# Reading a nanobody interface through its substitutions

The target is a response regulator transcription factor from Streptomyces cyaneofuscatus.

Target sequence: MTNGSPVEGQGDREIPDLNLLTKREKEVLSLLPGAKADRLLARQLGISERTLRAHITSIKRKLGYRSRIEVTIAADRHQRGSSHPA

Starting nanobody, the first template, numbered sequentially: QVKLQESGGGLVQPGESLTLSCAVSVRLYGFFTMGWYRQAPGKQREMVASIMGFDVLDYLDSVKGRFTVSRDNTKNTVKLQMNSLKPEDTAIYYCNAKRLYGGEVYDYWGQGTQVTVSS

A model of the two together, with the target as the first chain:
Amino acid sequence: MTNGSPVEGQGDREIPDLNLLTKREKEVLSLLPGAKADRLLARQLGISERTLRAHITSIKRKLGYRSRIEVTIAADRHQRGSSHPA
Amino acid sequence: QVKLQESGGGLVQPGESLTLSCAVSVRLYGFFTMGWYRQAPGKQREMVASIMGFDVLDYLDSVKGRFTVSRDNTKNTVKLQMNSLKPEDTAIYYCNAKRLYGGEVYDYWGQGTQVTVSS
Repeated sequence: MTNGSPVEGQGDREIPDLNLLTKREKEVLSLLPGAKADRLLARQLGISERTLRAHITSIKRKLGYRSRIEVTIAADRHQRGSSHPA
Repeated sequence: QVKLQESGGGLVQPGESLTLSCAVSVRLYGFFTMGWYRQAPGKQREMVASIMGFDVLDYLDSVKGRFTVSRDNTKNTVKLQMNSLKPEDTAIYYCNAKRLYGGEVYDYWGQGTQVTVSS
């Protein structure tokens, strides 16, 4: 039952497939590394905490991550690796 | 301290184009949300365009299809291409940078550049 999940077998942590995400999911992903609490993040996005958590769950599933911490680390690495040169 | 400096404003005729540029004094990491806001006399400042991490773009409805925001990787700048300008686009345009860090929103503004479209 374990083998054959294409997402789990492909566990590359460096570059998520962003084409799977909606615009709102990309917005959530962009802000996760700087966020301290869901209440503040949801307020910045103009959504409820319940809606925010649903977005995070969808991001985890679409990108093949098992935890919010993994998603957050991946987002942080991407933003630091994709920084504009001086 | 993040410093932002706008340039490229001026007086133009309806239908003409302008490119605004915003020079940023620090490295533009993807965790900055960069934006352009405008304020016409007697009106509240409004968001015109923004670019977030993962290249998420947002535009004021009245400028969609006419304005394009972008980041320039080689010059550490953010640009606003404004095409098909109309008299209602007349305003002071401000560059803005936002960062969420440690649960706090940090918000930086330039001094603005005037755009005037003849009526």

All structures and binding effects here are computed, not measured, and may be mistaken.

## 1. Tyr29 to Thr, Leu57 to Thr

The binder's Tyr29, in CDR1, grazes the target's Gln79 and Arg80. In CDR2, the Leu57 backbone hydrogen-bonds to target Lys23. Does changing both to Thr strengthen or weaken the complex?

Prediction: Weakens it. The design finds no reliable pose, and either substitution could be responsible.

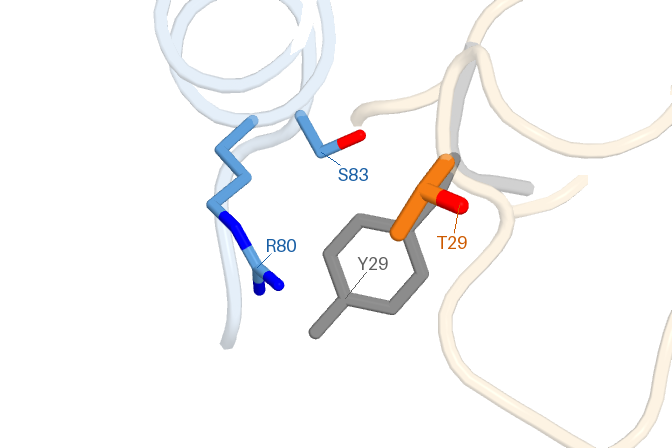
Tyr29 to Thr near target Arg80 and Ser83, with the old side chain gray, the new one orange and target residues blue. Throughout, dashed lines are the polar contacts of just the one model drawn; the description keeps to bonds found in a majority of the models.

## 2. Gly53 to Pro, Phe54 to Leu

In CDR2, Gly53 brushes the target's Ser30, while Phe54 nestles against target Leu18, Leu29, Ser30, Ala75, His78 and Gln79. Would swapping in Pro and Leu be an upgrade for binding?

Prediction: No, a downgrade, with no dependable pose. Leu may underfill the ring's pocket, or Pro may distort the loop.

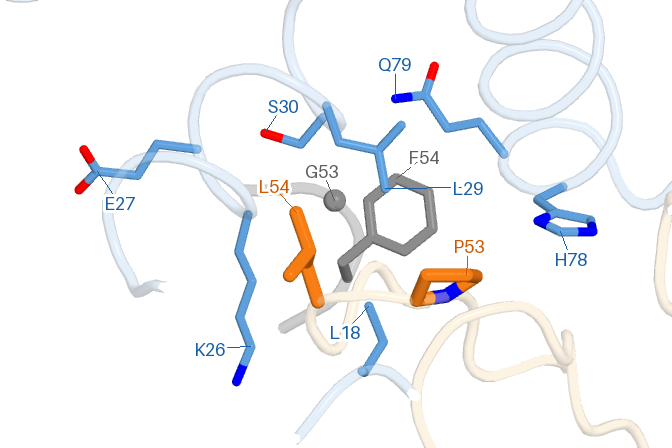
Gly53 to Pro and Phe54 to Leu, with target Leu18, Leu29, Ser30 and His78.

## 3. Leu28 to Glu, Asp58 to Asn

Leu28 in CDR1 has no lasting target contact, and Asp58 in CDR2 forms a salt bridge with target Lys23. What verdict describes the binding consequence of substituting both?

Prediction: Improvement. The gain is large, and this becomes the template. Glu28 forms a salt bridge with target Arg80, and Asn58 hydrogen-bonds to target Lys23 and Glu27. Binder Phe31 gains packing against target Asp76 and Gln79, while binder Gly30 and Phe54 give up contacts with Gln79.

Both substitutions plausibly help: one adds a charge pair, and the other replaces an acid beside the target's Glu27 with an amide that can donate a hydrogen bond.

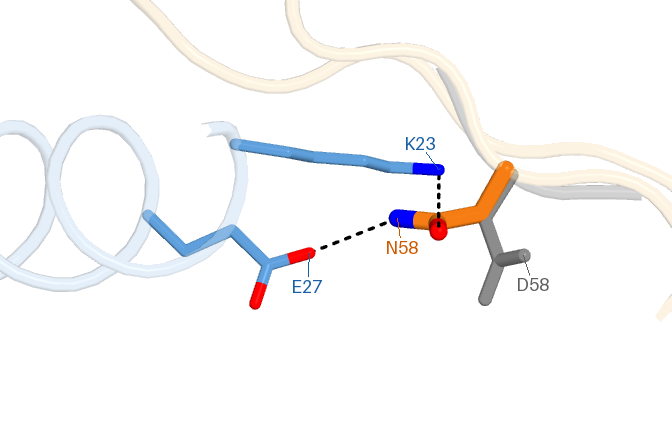
Asp58 to Asn beside target Lys23 and Glu27.

## 4. Val56 to Ile, Lys98 to Arg

Val56 in CDR2 rests on the target's helical Lys23, Lys26 and Glu27. Lys98 in CDR3 just reaches target Gln44. Would the Ile and Arg variant bind weaker than the template, or stronger?

Prediction: Weaker, most likely. Both new residues keep the same partners, so the contacts do not explain the loss.

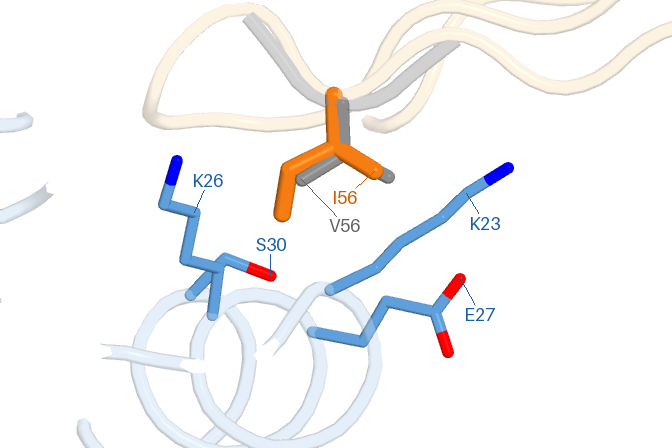
Val56 to Ile against target Lys23, Lys26 and Glu27.

## 5. Tyr29 to Asn

The binder's Tyr29 now only skims target Ser83. Is Asn here predicted to strengthen or weaken binding?

Prediction: Weaken it, sharply. No convincing pose emerges. So light a contact hardly accounts for that, and the Tyr ring may instead support the shape of CDR1.

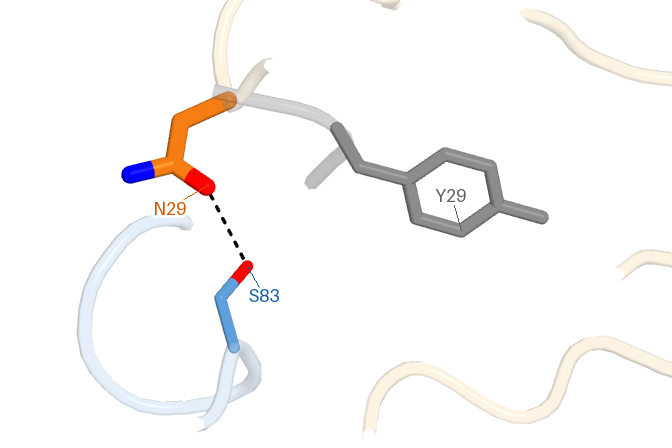
Tyr29 to Asn near target Ser83.

## 6. Val56 to Lys, Asn58 to Tyr

These CDR2 residues share one target helix: Val56 lies against its Lys23, Lys26 and Glu27, and Asn58 hydrogen-bonds to Lys23 and Glu27. Does substituting both strengthen or weaken the complex?

Prediction: Weakens it greatly, leaving no trustworthy pose. Lys56 may be repelled by the two target lysines, and Tyr may be too bulky to reproduce the amide's hydrogen bonds.

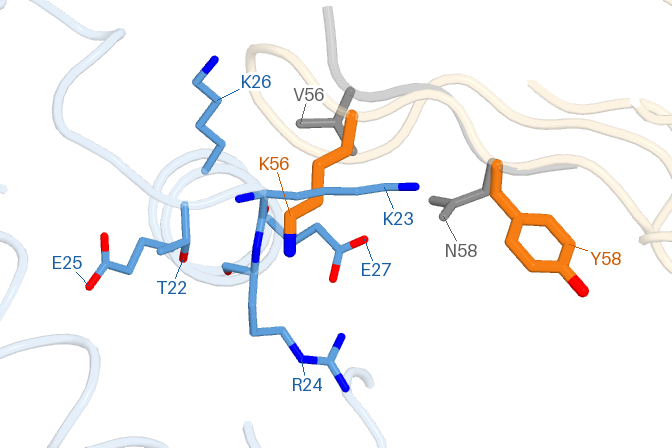
Val56 to Lys and Asn58 to Tyr, laid onto the template's pose, with target Lys23, Lys26 and Glu27.

## 7. Gly103 to Glu

Gly103 in CDR3 lightly touches the target's Gly34, Lys36 and Leu40. Suppose Glu takes its place. Is that an upgrade for binding?

Prediction: Yes, an upgrade, and the new template. Glu103 packs against target Leu40. Binder Tyr101 replaces Leu100 against target Gly34, and binder Val105 loses its packing with target Gln44. The side chain probably supplies contact surface that Gly lacks. Its charge may also suit the nearby target Lys36, though no salt bridge appears.

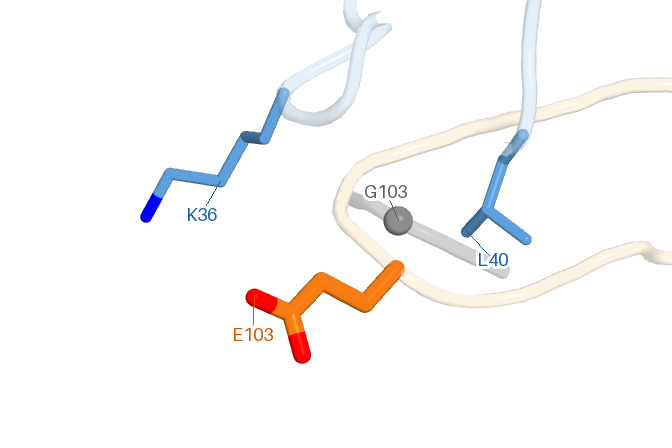
Gly103 to Glu with target Lys36 and Leu40.

## 8. Phe54 to Trp, Val56 to Lys

The binder's Phe54 sits among target Ile15, Leu18, Leu29, Ser30, Ala75 and His78, and Val56 leans on target Lys23, Lys26 and Glu27. What do Trp and Lys do to binding?

Prediction: Decline. It is steep, and the pose becomes uncertain. Trp may overfill the pocket, but Lys56 also features in design 6 and could be enough to explain the loss.

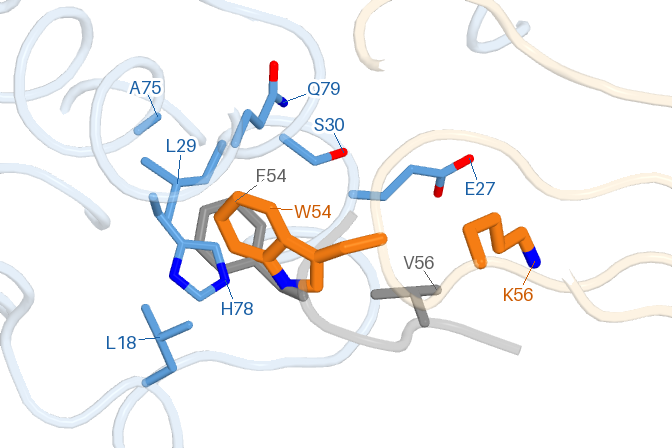
Phe54 to Trp and Val56 to Lys, with target Leu18, Glu27, Leu29 and His78.

## 9. Phe31 to Leu, Lys98 to Pro

Phe31 in CDR1 covers the target's Pro33, Asp76, Gln79 and Arg80, whereas Lys98 in CDR3 grazes target Gln44. Would this variant bind weaker than the template, or stronger?

Prediction: Much weaker, most likely, with no reliable pose. Leu lacks the broad, flat face of Phe, and Pro could disrupt the backbone at the base of CDR3. Either might be the cause.

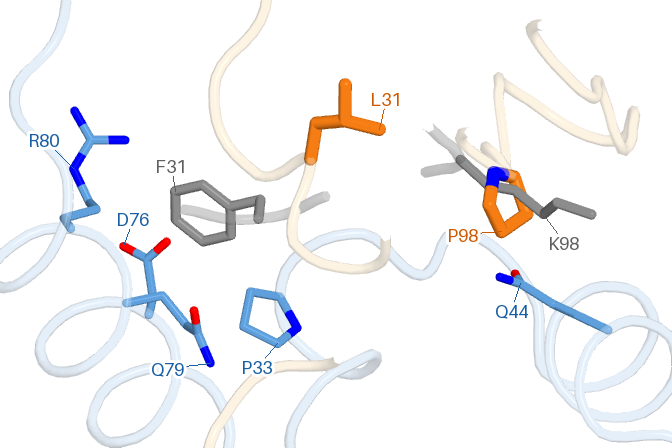
Phe31 to Leu and Lys98 to Pro, with target Pro33, Gln44, Asp76, Gln79 and Arg80.

## 10. Gly53 to Ala, Gly102 to Asn

Gly53 in CDR2 brushes target Ser30 and Gln79. Gly102 in CDR3 makes backbone-to-backbone hydrogen bonds with target Gly34 and Lys36. Is the double substitution predicted to strengthen or weaken binding?

Prediction: Strengthen it, so both substitutions join the template. Ala53 packs against target Gln79, and Asn102 keeps the bond to Gly34 but not Lys36. Binder Glu103 gains a backbone bond to Gly34, Leu100 returns to that residue in place of Tyr101, and Phe54 reaches target Lys26, while Phe31 leaves target Pro33.

The Ala methyl may fill a small gap, and replacing two glycines may steady the loops. Their separate contributions are unknown.

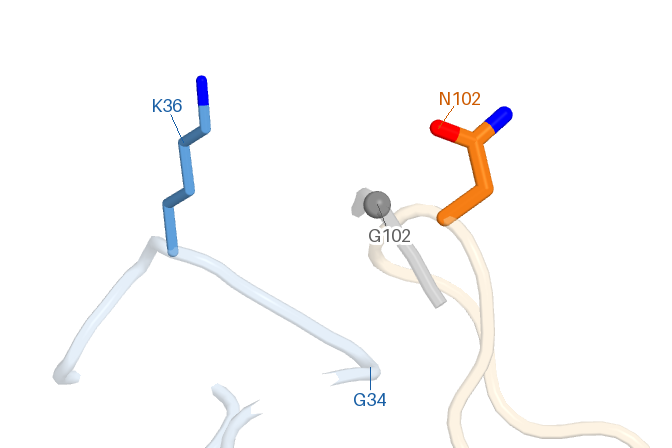
Gly102 to Asn beside target Gly34 and Lys36.

## 11. Leu100 to Ile

Leu100 in CDR3 packs against the target's Gly34, Ala35 and Leu40. Does its isomer Ile strengthen or weaken the complex?

Prediction: Weakens it. Ile100 touches target Leu40 and Gln44 instead. Binder Glu103 loses its hydrogen bonds to the target's Gly34 and Lys36 backbone, along with its packing on Ala35. Branching closer to the backbone probably shifts CDR3, and new packing by binder Phe31 and Tyr101 does not compensate.

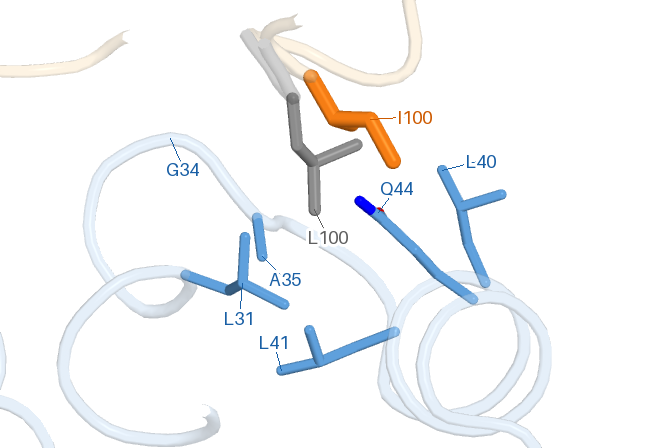
Leu100 to Ile among target Gly34, Ala35, Leu40 and Gln44.

## 12. Ala53 to Asn

The methyl of the binder's Ala53 sits against target Gln79. Would swapping in Asn be an upgrade for binding?

Prediction: No, a downgrade. Asn53 still packs there, so the contacts offer no clear reason. A larger polar group that gains no hydrogen bond may be a poor fit.

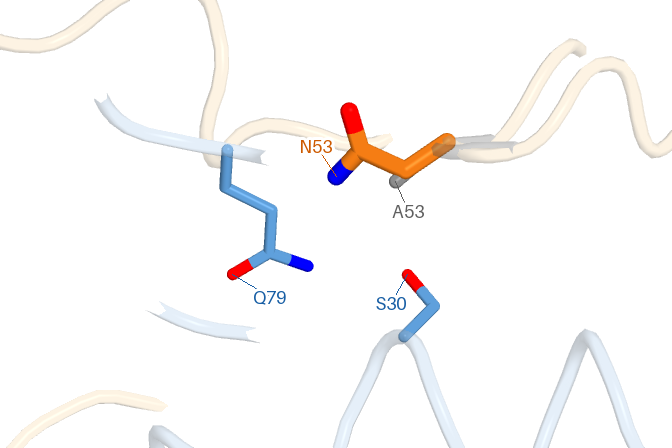
Ala53 to Asn near target Ser30 and Gln79.

## 13. Asn58 to Leu, Asn102 to Asp

Asn58 in CDR2 hydrogen-bonds to target Lys23 and Glu27, and Asn102 in CDR3 pairs its backbone with target Gly34. Which word sums up the effect of Leu and Asp on binding?

Prediction: Decline. The drop is large, with no dependable pose. The Leu side chain cannot hydrogen-bond, which seems a likely cause, but Asp102 also adds a negative charge beside the binder's own Glu103.

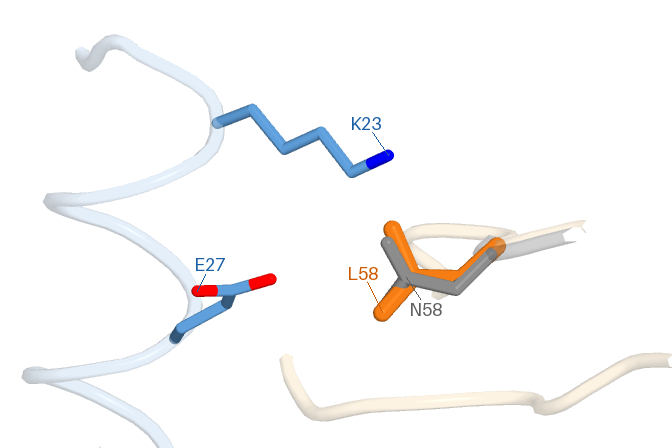
Asn58 to Leu, laid onto the template's pose, with target Lys23 and Glu27.

## 14. Tyr101 to Val

Tyr101 in CDR3 makes only glancing contact with target Gly34. Would the Val variant bind weaker than the template, or stronger?

Prediction: Far weaker, most likely. Val101 keeps that light touch, but binder Leu100 slips from target Gly34 and Ala35 toward Gln44, and binder Phe54 loses target Lys26. Tyr seems to help position the loop so that its neighbor can pack.

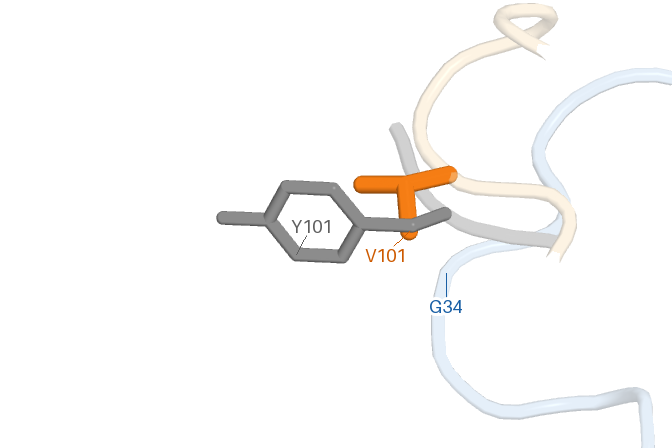
Tyr101 to Val near target Gly34.

## 15. Tyr29 to His, Gly30 to Ser

In this template's CDR1, Tyr29 has no persistent target contact and Gly30 skims target Gln79. Are His and Ser predicted to strengthen or weaken binding?

Prediction: Weaken it. Yet Ser30 hydrogen-bonds to target Ser83 and the Gln79 backbone and packs against target Ser82, while His29 brushes Ser83. Added contacts do not guarantee a gain. As in designs 1 and 5, losing Tyr29 may unsettle CDR1, though Ser30 could share the blame.

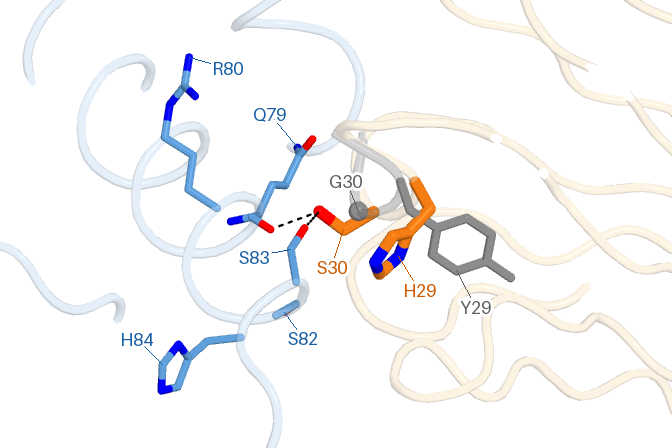
Tyr29 to His and Gly30 to Ser, with target Gln79, Ser82 and Ser83.

## 16. Phe31 to Asn, Glu103 to Tyr

Phe31 in CDR1 lies across target Asp76, Gln79 and Arg80. Glu103 in CDR3 packs against target Ala35 and Lys36 and hydrogen-bonds to the backbone of target Gly34, Lys36 and Ala37. Does substituting both strengthen or weaken the complex?

Prediction: Weakens it severely, and no convincing pose remains. Asn probably cannot replace the ring's packing, and Tyr lacks the carboxylate that suits backbone NH groups. Either loss could matter.

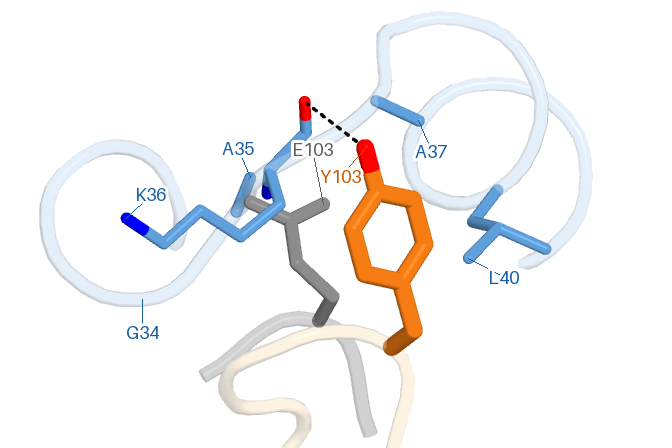
Glu103 to Tyr beside target Gly34, Ala35, Lys36 and Ala37.

## 17. Glu28 to Val

Glu28 in CDR1 forms a salt bridge with target Arg80. Suppose Val replaces it. Is that an upgrade for binding?

Prediction: No, a major downgrade. Val28 merely grazes target Ser83, and binder Phe54, Glu103 and Val105 each lose a contact. This lone substitution suggests that the salt bridge anchors the wider interface and contributes to the gain in design 3.

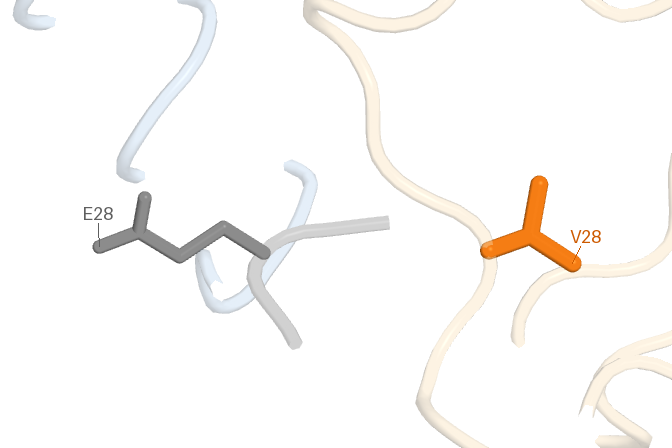
Glu28 to Val, with the template laid onto the new pose and no target residue close enough to be drawn.

## What this target wants from a binder

Design 10 is the best overall, with a confidently modeled interface and far better predicted binding than the start. It carries Leu28 to Glu, Gly53 to Ala, Asp58 to Asn, Gly102 to Asn and Gly103 to Glu.

Final sequence: QVKLQESGGGLVQPGESLTLSCAVSVREYGFFTMGWYRQAPGKQREMVASIMAFDVLNYLDSVKGRFTVSRDNTKNTVKLQMNSLKPEDTAIYYCNAKRLYNEEVYDYWGQGTQVTVSS

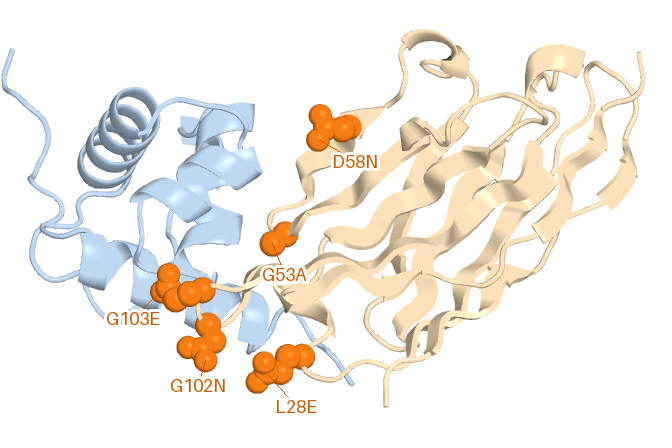
The whole final complex, with the target pale blue, the binder pale orange and side chains that differ from the start as orange spheres.

In CDR1, the predictions favor an acid at position 28 to pair with target Arg80, and Phe31 against the helix carrying target Asp76 and Gln79.

In CDR2, they favor a small Ala53 against target Gln79 and Phe54 in the largely hydrophobic pocket around target Leu18, Leu29 and Ala75. Along the helix bearing target Lys23 and Glu27, they favor compact Val56 and a neutral hydrogen-bonding amide at 58. Support for these choices and Phe31 comes mostly from paired substitutions, so it is less certain.

In CDR3, they favor Leu100 against target Gly34, Ala35 and Leu40, a backbone bond from Asn102 to Gly34, and Glu103 along the target's Ala35 to Ala37 loop.

The predictions argue against nonpolar residues at binder positions 28 and 58, Lys at 56, Ile at 100, and resizing Phe31 or Phe54. They also discourage replacing Tyr29 or Tyr101, which touch little of the target but may hold their loops in shape.